An aspartate on a loop of the target, an S24 family peptidase from Alistipes, was the most distinctive residue of the site, with both chains of the starting antibody Fv gathered around it. All structures and outcomes reported here were computed, not measured, and are plausible but unverified.

Target: METTLIPKCDGGLRIVGDSMYPLLKSGDIVFYKQVHDIMHSIIWGEMYLISFYIDGDEYVSGKYLQKSDIPDHIVLVSYNEHHKPMEIHINRIRALAFIKASLRLNSLK

Starting Fv: VH: EVQLVESGGGLVQPGGSLRLSCAASGFTVRDDYVHWVRQAPGKGLEWVAYIYAKKDFTYYADSVKGRFTISADTSKNTAYLQMNSLRAEDTAVYYCARKEVGDDDKMSPVRFLDYWGQGTLVTVSS VL: DIQMTQSPSSLSASVGDRVTITCRASQSIGRLLAWYQQKPGKAPKLLIYSASYLQSGVPSRFSGSRSGTDFTLTISSLQPEDFATYYCQQQVGYESTFGQGTKVEIK

Backbone model:
Amino acid sequence: METTLIPKCDGGLRIVGDSMYPLLKSGDIVFYKQVHDIMHSIIWGEMYLISFYIDGDEYVSGKYLQKSDIPDHIVLVSYNEHHKPMEIHINRIRALAFIKASLRLNSLK
Amino acid sequence: EVQLVESGGGLVQPGGSLRLSCAASGFTVRDDYVHWVRQAPGKGLEWVAYIYAKKDFTYYADSVKGRFTISADTSKNTAYLQMNSLRAEDTAVYYCARKEVGDDDKMSPVRFLDYWGQGTLVTVSS
Amino acid sequence: DIQMTQSPSSLSASVGDRVTITCRASQSIGRLLAWYQQKPGKAPKLLIYSASYLQSGVPSRFSGSRSGTDFTLTISSLQPEDFATYYCQQQVGYESTFGQGTKVEIK
Repeated sequence: METTLIPKCDGGLRIVGDSMYPLLKSGDIVFYKQVHDIMHSIIWGEMYLISFYIDGDEYVSGKYLQKSDIPDHIVLVSYNEHHKPMEIHINRIRALAFIKASLRLNSLK
Repeated sequence: EVQLVESGGGLVQPGGSLRLSCAASGFTVRDDYVHWVRQAPGKGLEWVAYIYAKKDFTYYADSVKGRFTISADTSKNTAYLQMNSLRAEDTAVYYCARKEVGDDDKMSPVRFLDYWGQGTLVTVSS
Repeated sequence: DIQMTQSPSSLSASVGDRVTITCRASQSIGRLLAWYQQKPGKAPKLLIYSASYLQSGVPSRFSGSRSGTDFTLTISSLQPEDFATYYCQQQVGYESTFGQGTKVEIK
């Protein structure tokens, strides 16, 4: 289930997986603002929601983005230290969004 | 298995030129990065330059930019460092080192300098 | 430009000691850091990559960790072959920077 945004943003979606654990946990809702010019609009070191393809499968993940030492590549850094920093060619990126806010729905009181 | 062998070091006067070679085996110079890292006597490591010959991409440290040129001859599986306008502060042991490149078609882990040569000494002195 | 400040510049230790070496980045580098060991007259050898991953063939007494911009190399029980100089290296973007090194000497 997707939730729509509360702050000024383009959408919300529920996090799956553990790449940003424990900063973002599976089930947290992130609110994002889409980045339209991937080559020129990245604020390096900041956290983004990134959608990319590997072998025809789409993946959506929260990542910190860092500069690569290869042209047309970026480095994806997970908050969770059990995930190695990874390089990816920018042509594999379907969508990029800046994470504006997050919401965690805790258990009932 | 993976080896890098530097050669071409020696004594040269200030303002002179020297070309270093980095002969590689166990990997293809075209397909991986080759870095040059230097170490002045009794001092720490200083990164100098790298080449990614597959994409014809080079990058230089500010201290050598405009004076040094890195290149590769893929038919000889060898990288080169052409050093011009040499200065006393360029005196160092020069190492070449490999950084493995992942598949351009896939996401791959960030890599570091896993294999180094034994170095070649360059002395710049009057 | 990213500066890497290593401390201490040297230390003396005995076989069996726990040794800790610290490297501080002048700005955020994520986990894009490696540790190298260098013995006199020899080339550097990669020990730890991406801050905390052990390179193949490196003994498990070596470990790496990060807290913010502070990176730590730990040798849990120093062995005679561990007396060497250790360097950190950052690799953000096209330029790379080494720390100035930490010499580990026998006491």

H: and L: mark the binder's heavy and light chains, each numbered sequentially; unprefixed residues, such as that aspartate, Asp69, are the target's. Each mutant was compared with the template, the best design up to that point.

## H:Ser108Tyr

H:Ser108, in CDR-H3, made a backbone-to-backbone hydrogen bond with Glu87. The swap was predicted to favor binding and was carried forward. Tyrosine kept that bond and packed against Ile70 and Glu87, probably covering surface that serine was too small to reach.

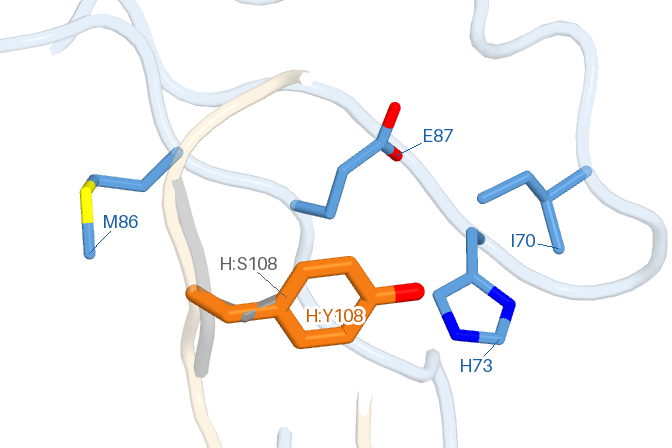
H:Ser108Tyr near Ile70, His73, Met86 and Glu87, with the old side chain gray, the new one orange and target residues blue. Each close-up shows one of several predicted models, with close polar atoms joined by dashes; only those that persist from model to model count as bonds in the text.

## H:Glu100Pro/H:Asp103Ser/H:Pro109Glu

Of these CDR-H3 residues, only H:Pro109 touched the target steadily, at Lys84 and Met86. With the swaps introduced, predicted affinity fell sharply. H:Glu109 kept both contacts and added a salt bridge to Lys84, while L:Arg66 lost its bridge to Glu81. Removing one proline and adding another may have disturbed the loop, but no swap could be singled out.

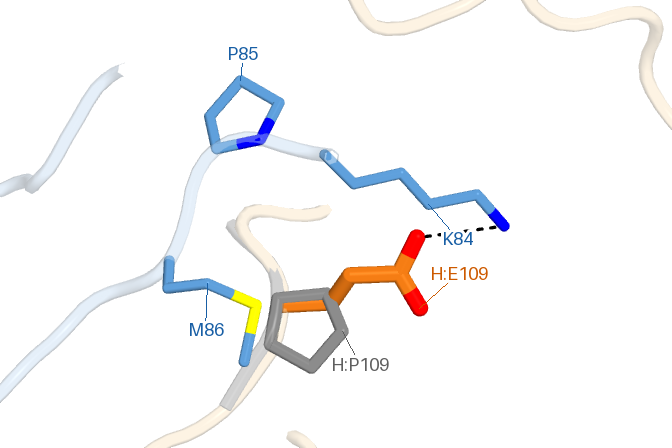
H:Pro109Glu beside Lys84, Pro85 and Met86.

## H:Phe57Asn/H:Asp104Gly/L:Gly30Asp

H:Phe57 rested on Pro71, H:Asp104 lay against His89, and L:Gly30 grazed Gln66. Together, the swaps badly hurt predicted binding. The mutant could not be placed reliably on the target, so its contacts offered no explanation.

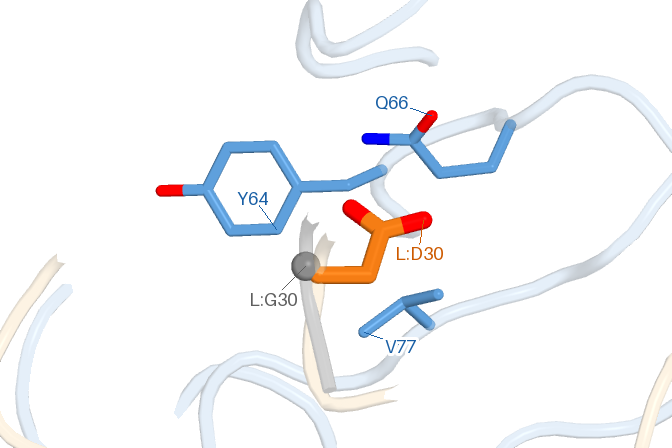
L:Gly30Asp overlaid on the template's pose, near Tyr64, Gln66 and Val77.

## H:Tyr50Trp

H:Tyr50, in CDR-H2, only brushed Asp69 in this template. Edited this way, the binder was expected to bind less strongly. Tryptophan made equally marginal contact, so the larger ring apparently gained nothing, though the contacts did not explain the decline.

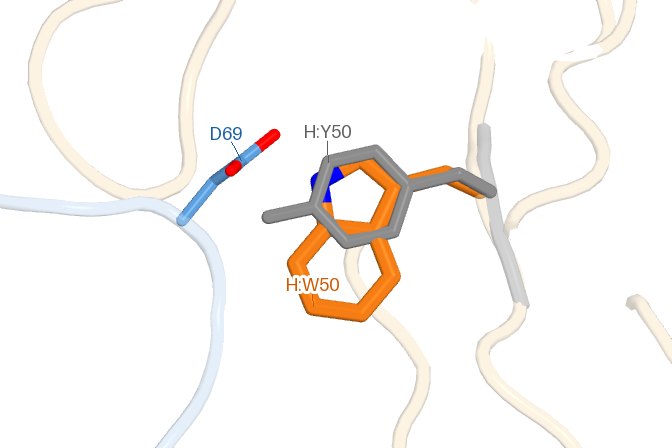
H:Tyr50Trp next to Asp69.

## L:Arg31Ser

L:Arg31, in CDR-L1, hydrogen-bonded to the backbone of Ser78 and His83 and packed against Glu81 and Pro85. The mutant bound more loosely in the model. Serine retained only Pro85, and the L:Arg66 salt bridge to Glu81 also disappeared. It was probably too short to replace arginine as a donor to this loop's carbonyls.

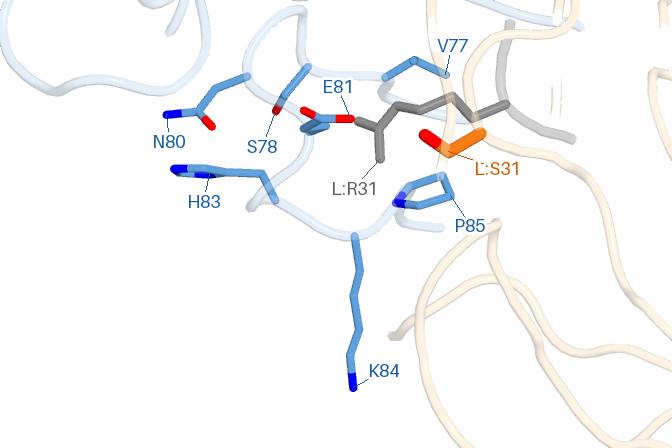
L:Arg31Ser facing Ser78, Glu81, His83 and Pro85.

## L:Gly93Tyr

L:Gly93, in CDR-L3, lightly touched Lys67, Ser68 and Asp69. With tyrosine there, the modelled complex seemed far more loosely bound. No dependable binding arrangement emerged; a bulky ring may not have fitted so close to the target's backbone.

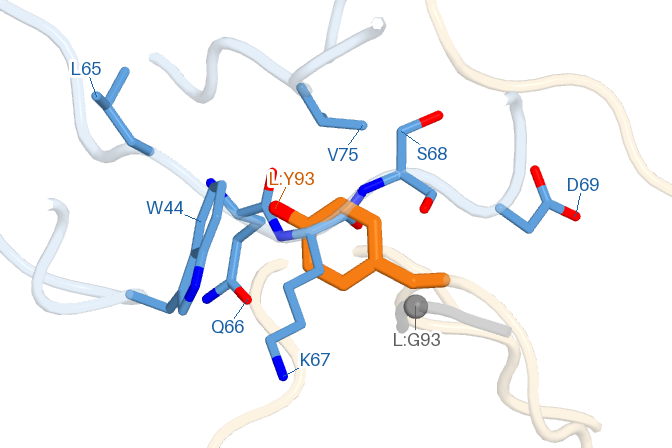
L:Gly93Tyr overlaid on the template's pose, near Gln66, Lys67, Ser68 and Asp69.

## H:Tyr33Phe

H:Tyr33, in CDR-H1, packed against Asp69 and Ile70 and hydrogen-bonded to the Asp69 backbone. The predicted effect was favorable, and the mutant became the template. Phenylalanine gave up the hydrogen bond but kept the packing, suggesting that nonpolar contact mattered more here than a hydroxyl, which is costly to strip of water.

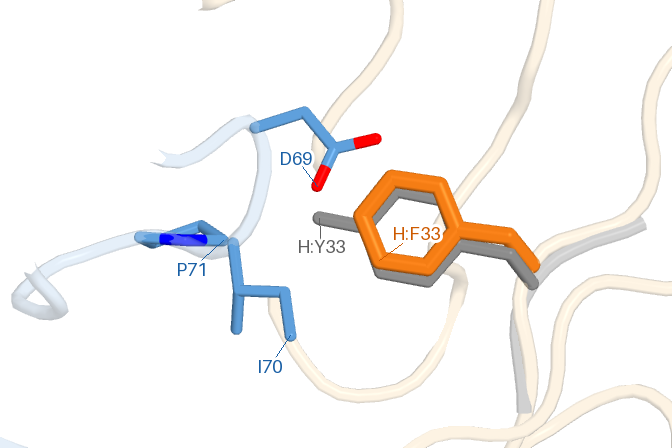
H:Tyr33Phe beside Asp69, Ile70 and Pro71.

## H:Tyr108Ser

H:Tyr108 lay against Ile70 and Glu87 and shared a backbone hydrogen bond with the latter. With serine restored, computed affinity fell. The backbone bond survived, but the packing went, as did the H:Lys106 salt bridge to Asp55 and the neighboring contacts with His89 and Lys84. Hydrogen bonds gained elsewhere apparently could not replace the ring.

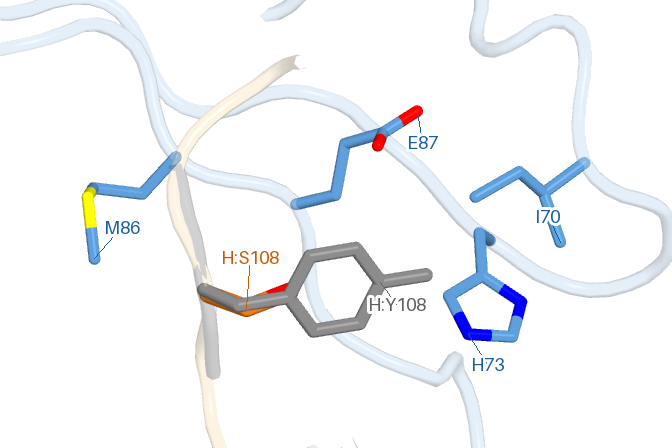
H:Tyr108Ser near Ile70, His73, Met86 and Glu87.

## H:Lys99Tyr/L:Tyr53Lys/L:Gly93Thr

H:Lys99 formed a salt bridge with Asp69, L:Tyr53 hydrogen-bonded to the Glu81 backbone and packed on Lys84, and L:Gly93 paired with the Lys67 backbone. The combination was predicted to hurt binding severely. The mutant found no convincing position on the target. Losing the salt bridge or setting a lysine beside Lys84 could have contributed, but the causes were inseparable.

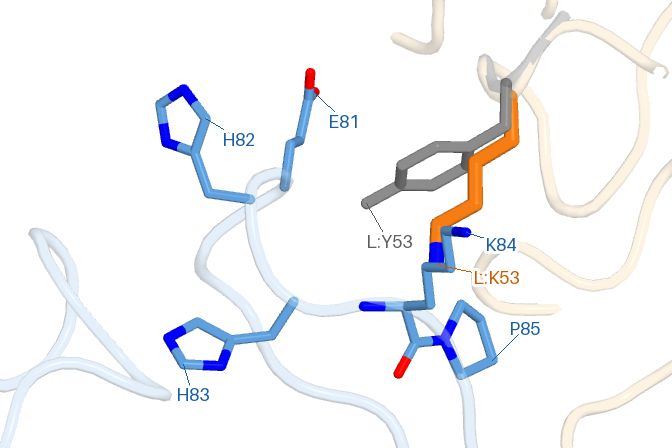
L:Tyr53Lys overlaid on the template's pose, near Glu81, His82, Lys84 and Pro85.

## H:Val110Ile

H:Val110, in CDR-H3, nestled among Val75, Pro85, Met86 and Glu87, with a backbone hydrogen bond to Pro85. Given this swap, the binder was predicted to bind less strongly. Isoleucine kept the bond but lost Met86, and H:Tyr108 left Ile70. The extra carbon probably nudged the loop out of an already snug fit.

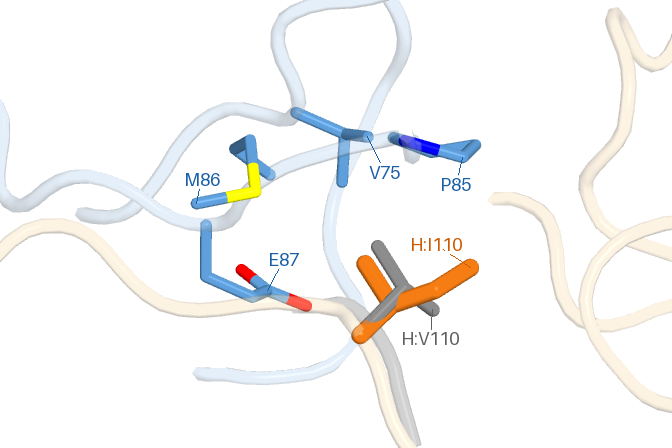
H:Val110Ile among Val75, Pro85, Met86 and Glu87.

## H:Asp104Gln

H:Asp104 packed against His89. The sequence containing glutamine was computed to bind more loosely. The longer, neutral side chain touched His73 instead, while H:Tyr108 lost Ile70 and H:Tyr52 lost Pro71. A short, acidic residue may have been the better partner for His89.

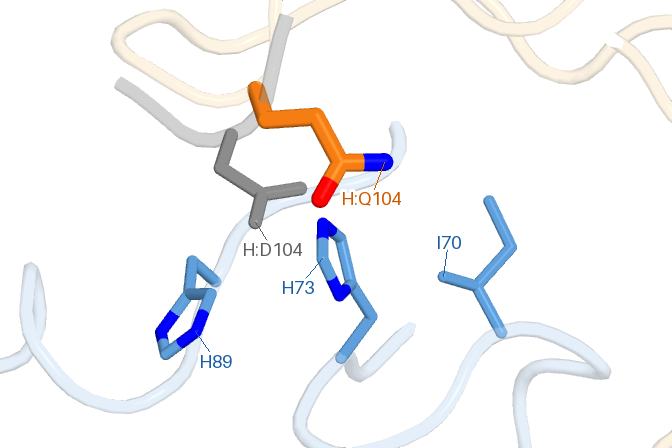
H:Asp104Gln near Ile70, His73 and His89.

## H:Asp104Asn/L:Arg31Ser/L:Ser50Thr

H:Asp104 contacted His89, L:Arg31 held the Ser78 and His83 backbone, and both L:Arg31 and L:Ser50 touched Pro85. With these swaps, the predicted complex seemed more loosely bound. Asparagine and threonine preserved their contacts, whereas L:Ser31 merely skimmed Pro85. Losing arginine, already unfavorable alone, was a likely cause; the other swaps could not be judged.

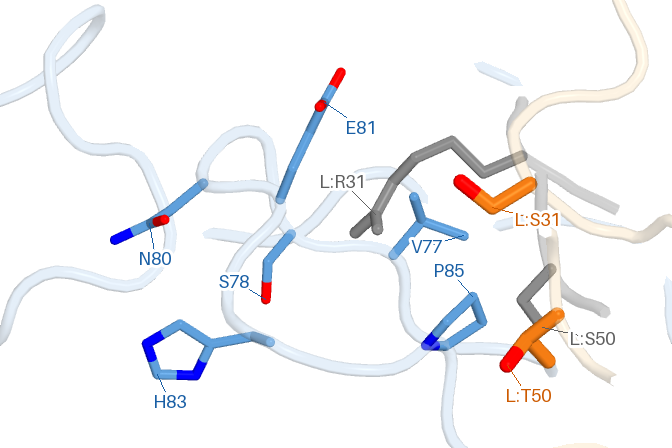
L:Arg31Ser and L:Ser50Thr near Ser78, Glu81, His83 and Pro85.

## H:Phe33Leu/L:Gly30Leu/L:Gly93Asn

H:Phe33 packed against Asp69 and Ile70, L:Gly30 hardly reached Gln66, and L:Gly93 made a backbone hydrogen bond with Lys67. The set was favorable for predicted binding and was carried forward. H:Leu33 kept its packing, L:Leu30 spread across Tyr64, Gln66 and Val77, and L:Asn93 only grazed Lys67. H:Tyr50 gained a hydrogen bond to the Asp69 backbone, while H:Tyr108 lost Ile70. The surface newly covered by L:Leu30 was a plausible source of the gain, but no mutant isolated it.

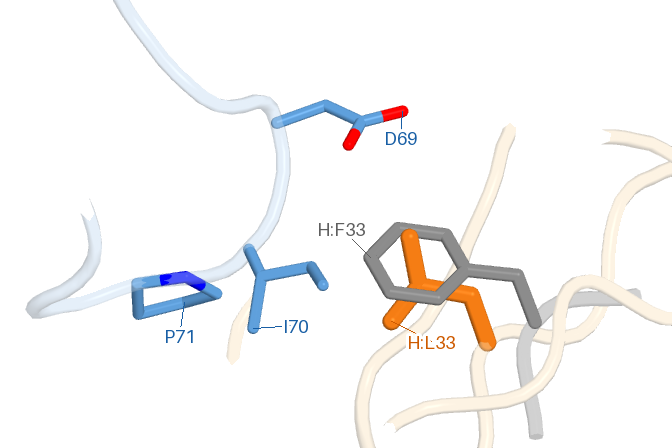
H:Phe33Leu beside Asp69, Ile70 and Pro71.

## H:Lys99Phe

H:Lys99, in CDR-H3, packed against Asp69 and formed salt bridges with Asp69 and Glu87. With phenylalanine introduced, modelled affinity fell. The ring touched Ile70 but made neither bridge, and H:Leu33 lost Ile70. The paired carboxylates likely needed a positive partner, consistent with the earlier mutant carrying tyrosine here.

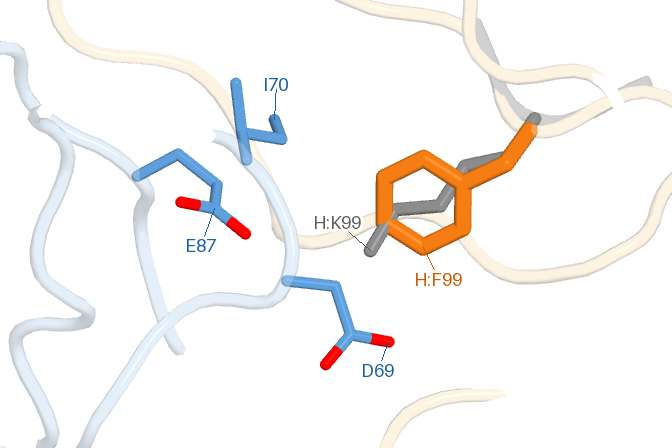
H:Lys99Phe near Asp69, Ile70 and Glu87.

## L:Val92Ser

L:Val92, in CDR-L3, rested against Gln66. The swap left predicted binding about unchanged and was not retained. Serine made the same contact, suggesting that this polar neighbor accepted either small side chain.

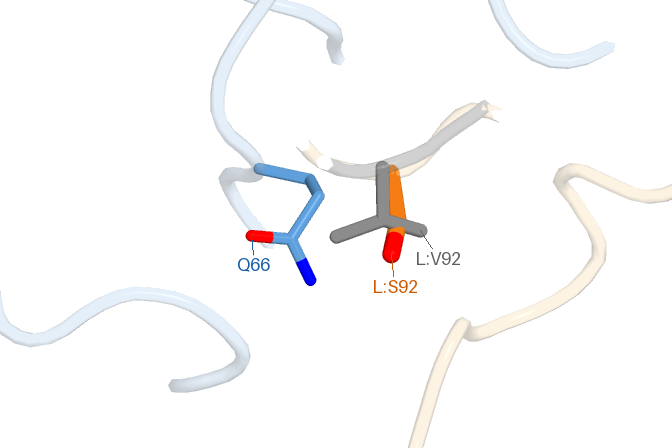
L:Val92Ser next to Gln66.

## Overall design and site preferences

The best design carried H:Tyr33Leu/H:Ser108Tyr/L:Gly30Leu/L:Gly93Asn. It was predicted to bind far better than the starting Fv, with a confidently modelled interface.

Final Fv: VH: EVQLVESGGGLVQPGGSLRLSCAASGFTVRDDLVHWVRQAPGKGLEWVAYIYAKKDFTYYADSVKGRFTISADTSKNTAYLQMNSLRAEDTAVYYCARKEVGDDDKMYPVRFLDYWGQGTLVTVSS VL: DIQMTQSPSSLSASVGDRVTITCRASQSILRLLAWYQQKPGKAPKLLIYSASYLQSGVPSRFSGSRSGTDFTLTISSLQPEDFATYYCQQQVNYESTFGQGTKVEIK

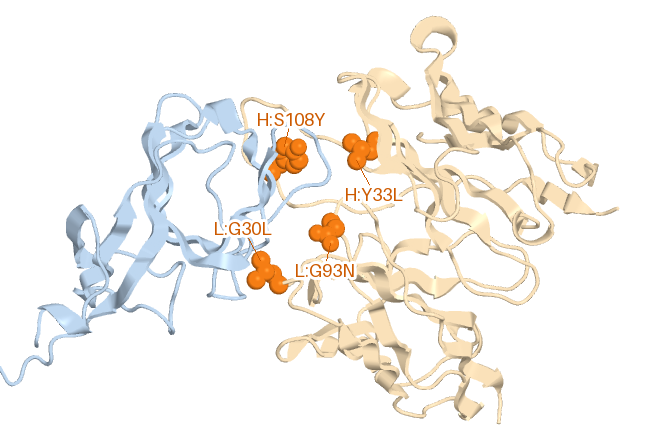
The final complex, with the target pale blue, the binder pale orange and side chains that differ from the start as orange spheres.

The predictions favored a positive charge at H:99, between Asp69 and Glu87, and a long hydrogen-bond donor, arginine, at L:31 for the Ser78 and His83 backbone. Along the stretch from Pro85 to His89, they favored tyrosine at H:108, compact valine at H:110 and aspartate over glutamine at H:104. H:Met107, against Phe52, Met86 and Ile88, also carried the interface but was never varied.

Nonpolar side chains suited H:33, beside Ile70. Leucine at L:30 covered Tyr64 and Val77, though its benefit was predicted only in combination, and L:92 accepted valine or serine. The predictions argued against aromatic rings at H:99 and L:93, against enlarging H:Tyr50 or H:Val110, and against trimming L:Arg31 or H:Tyr108 to serine.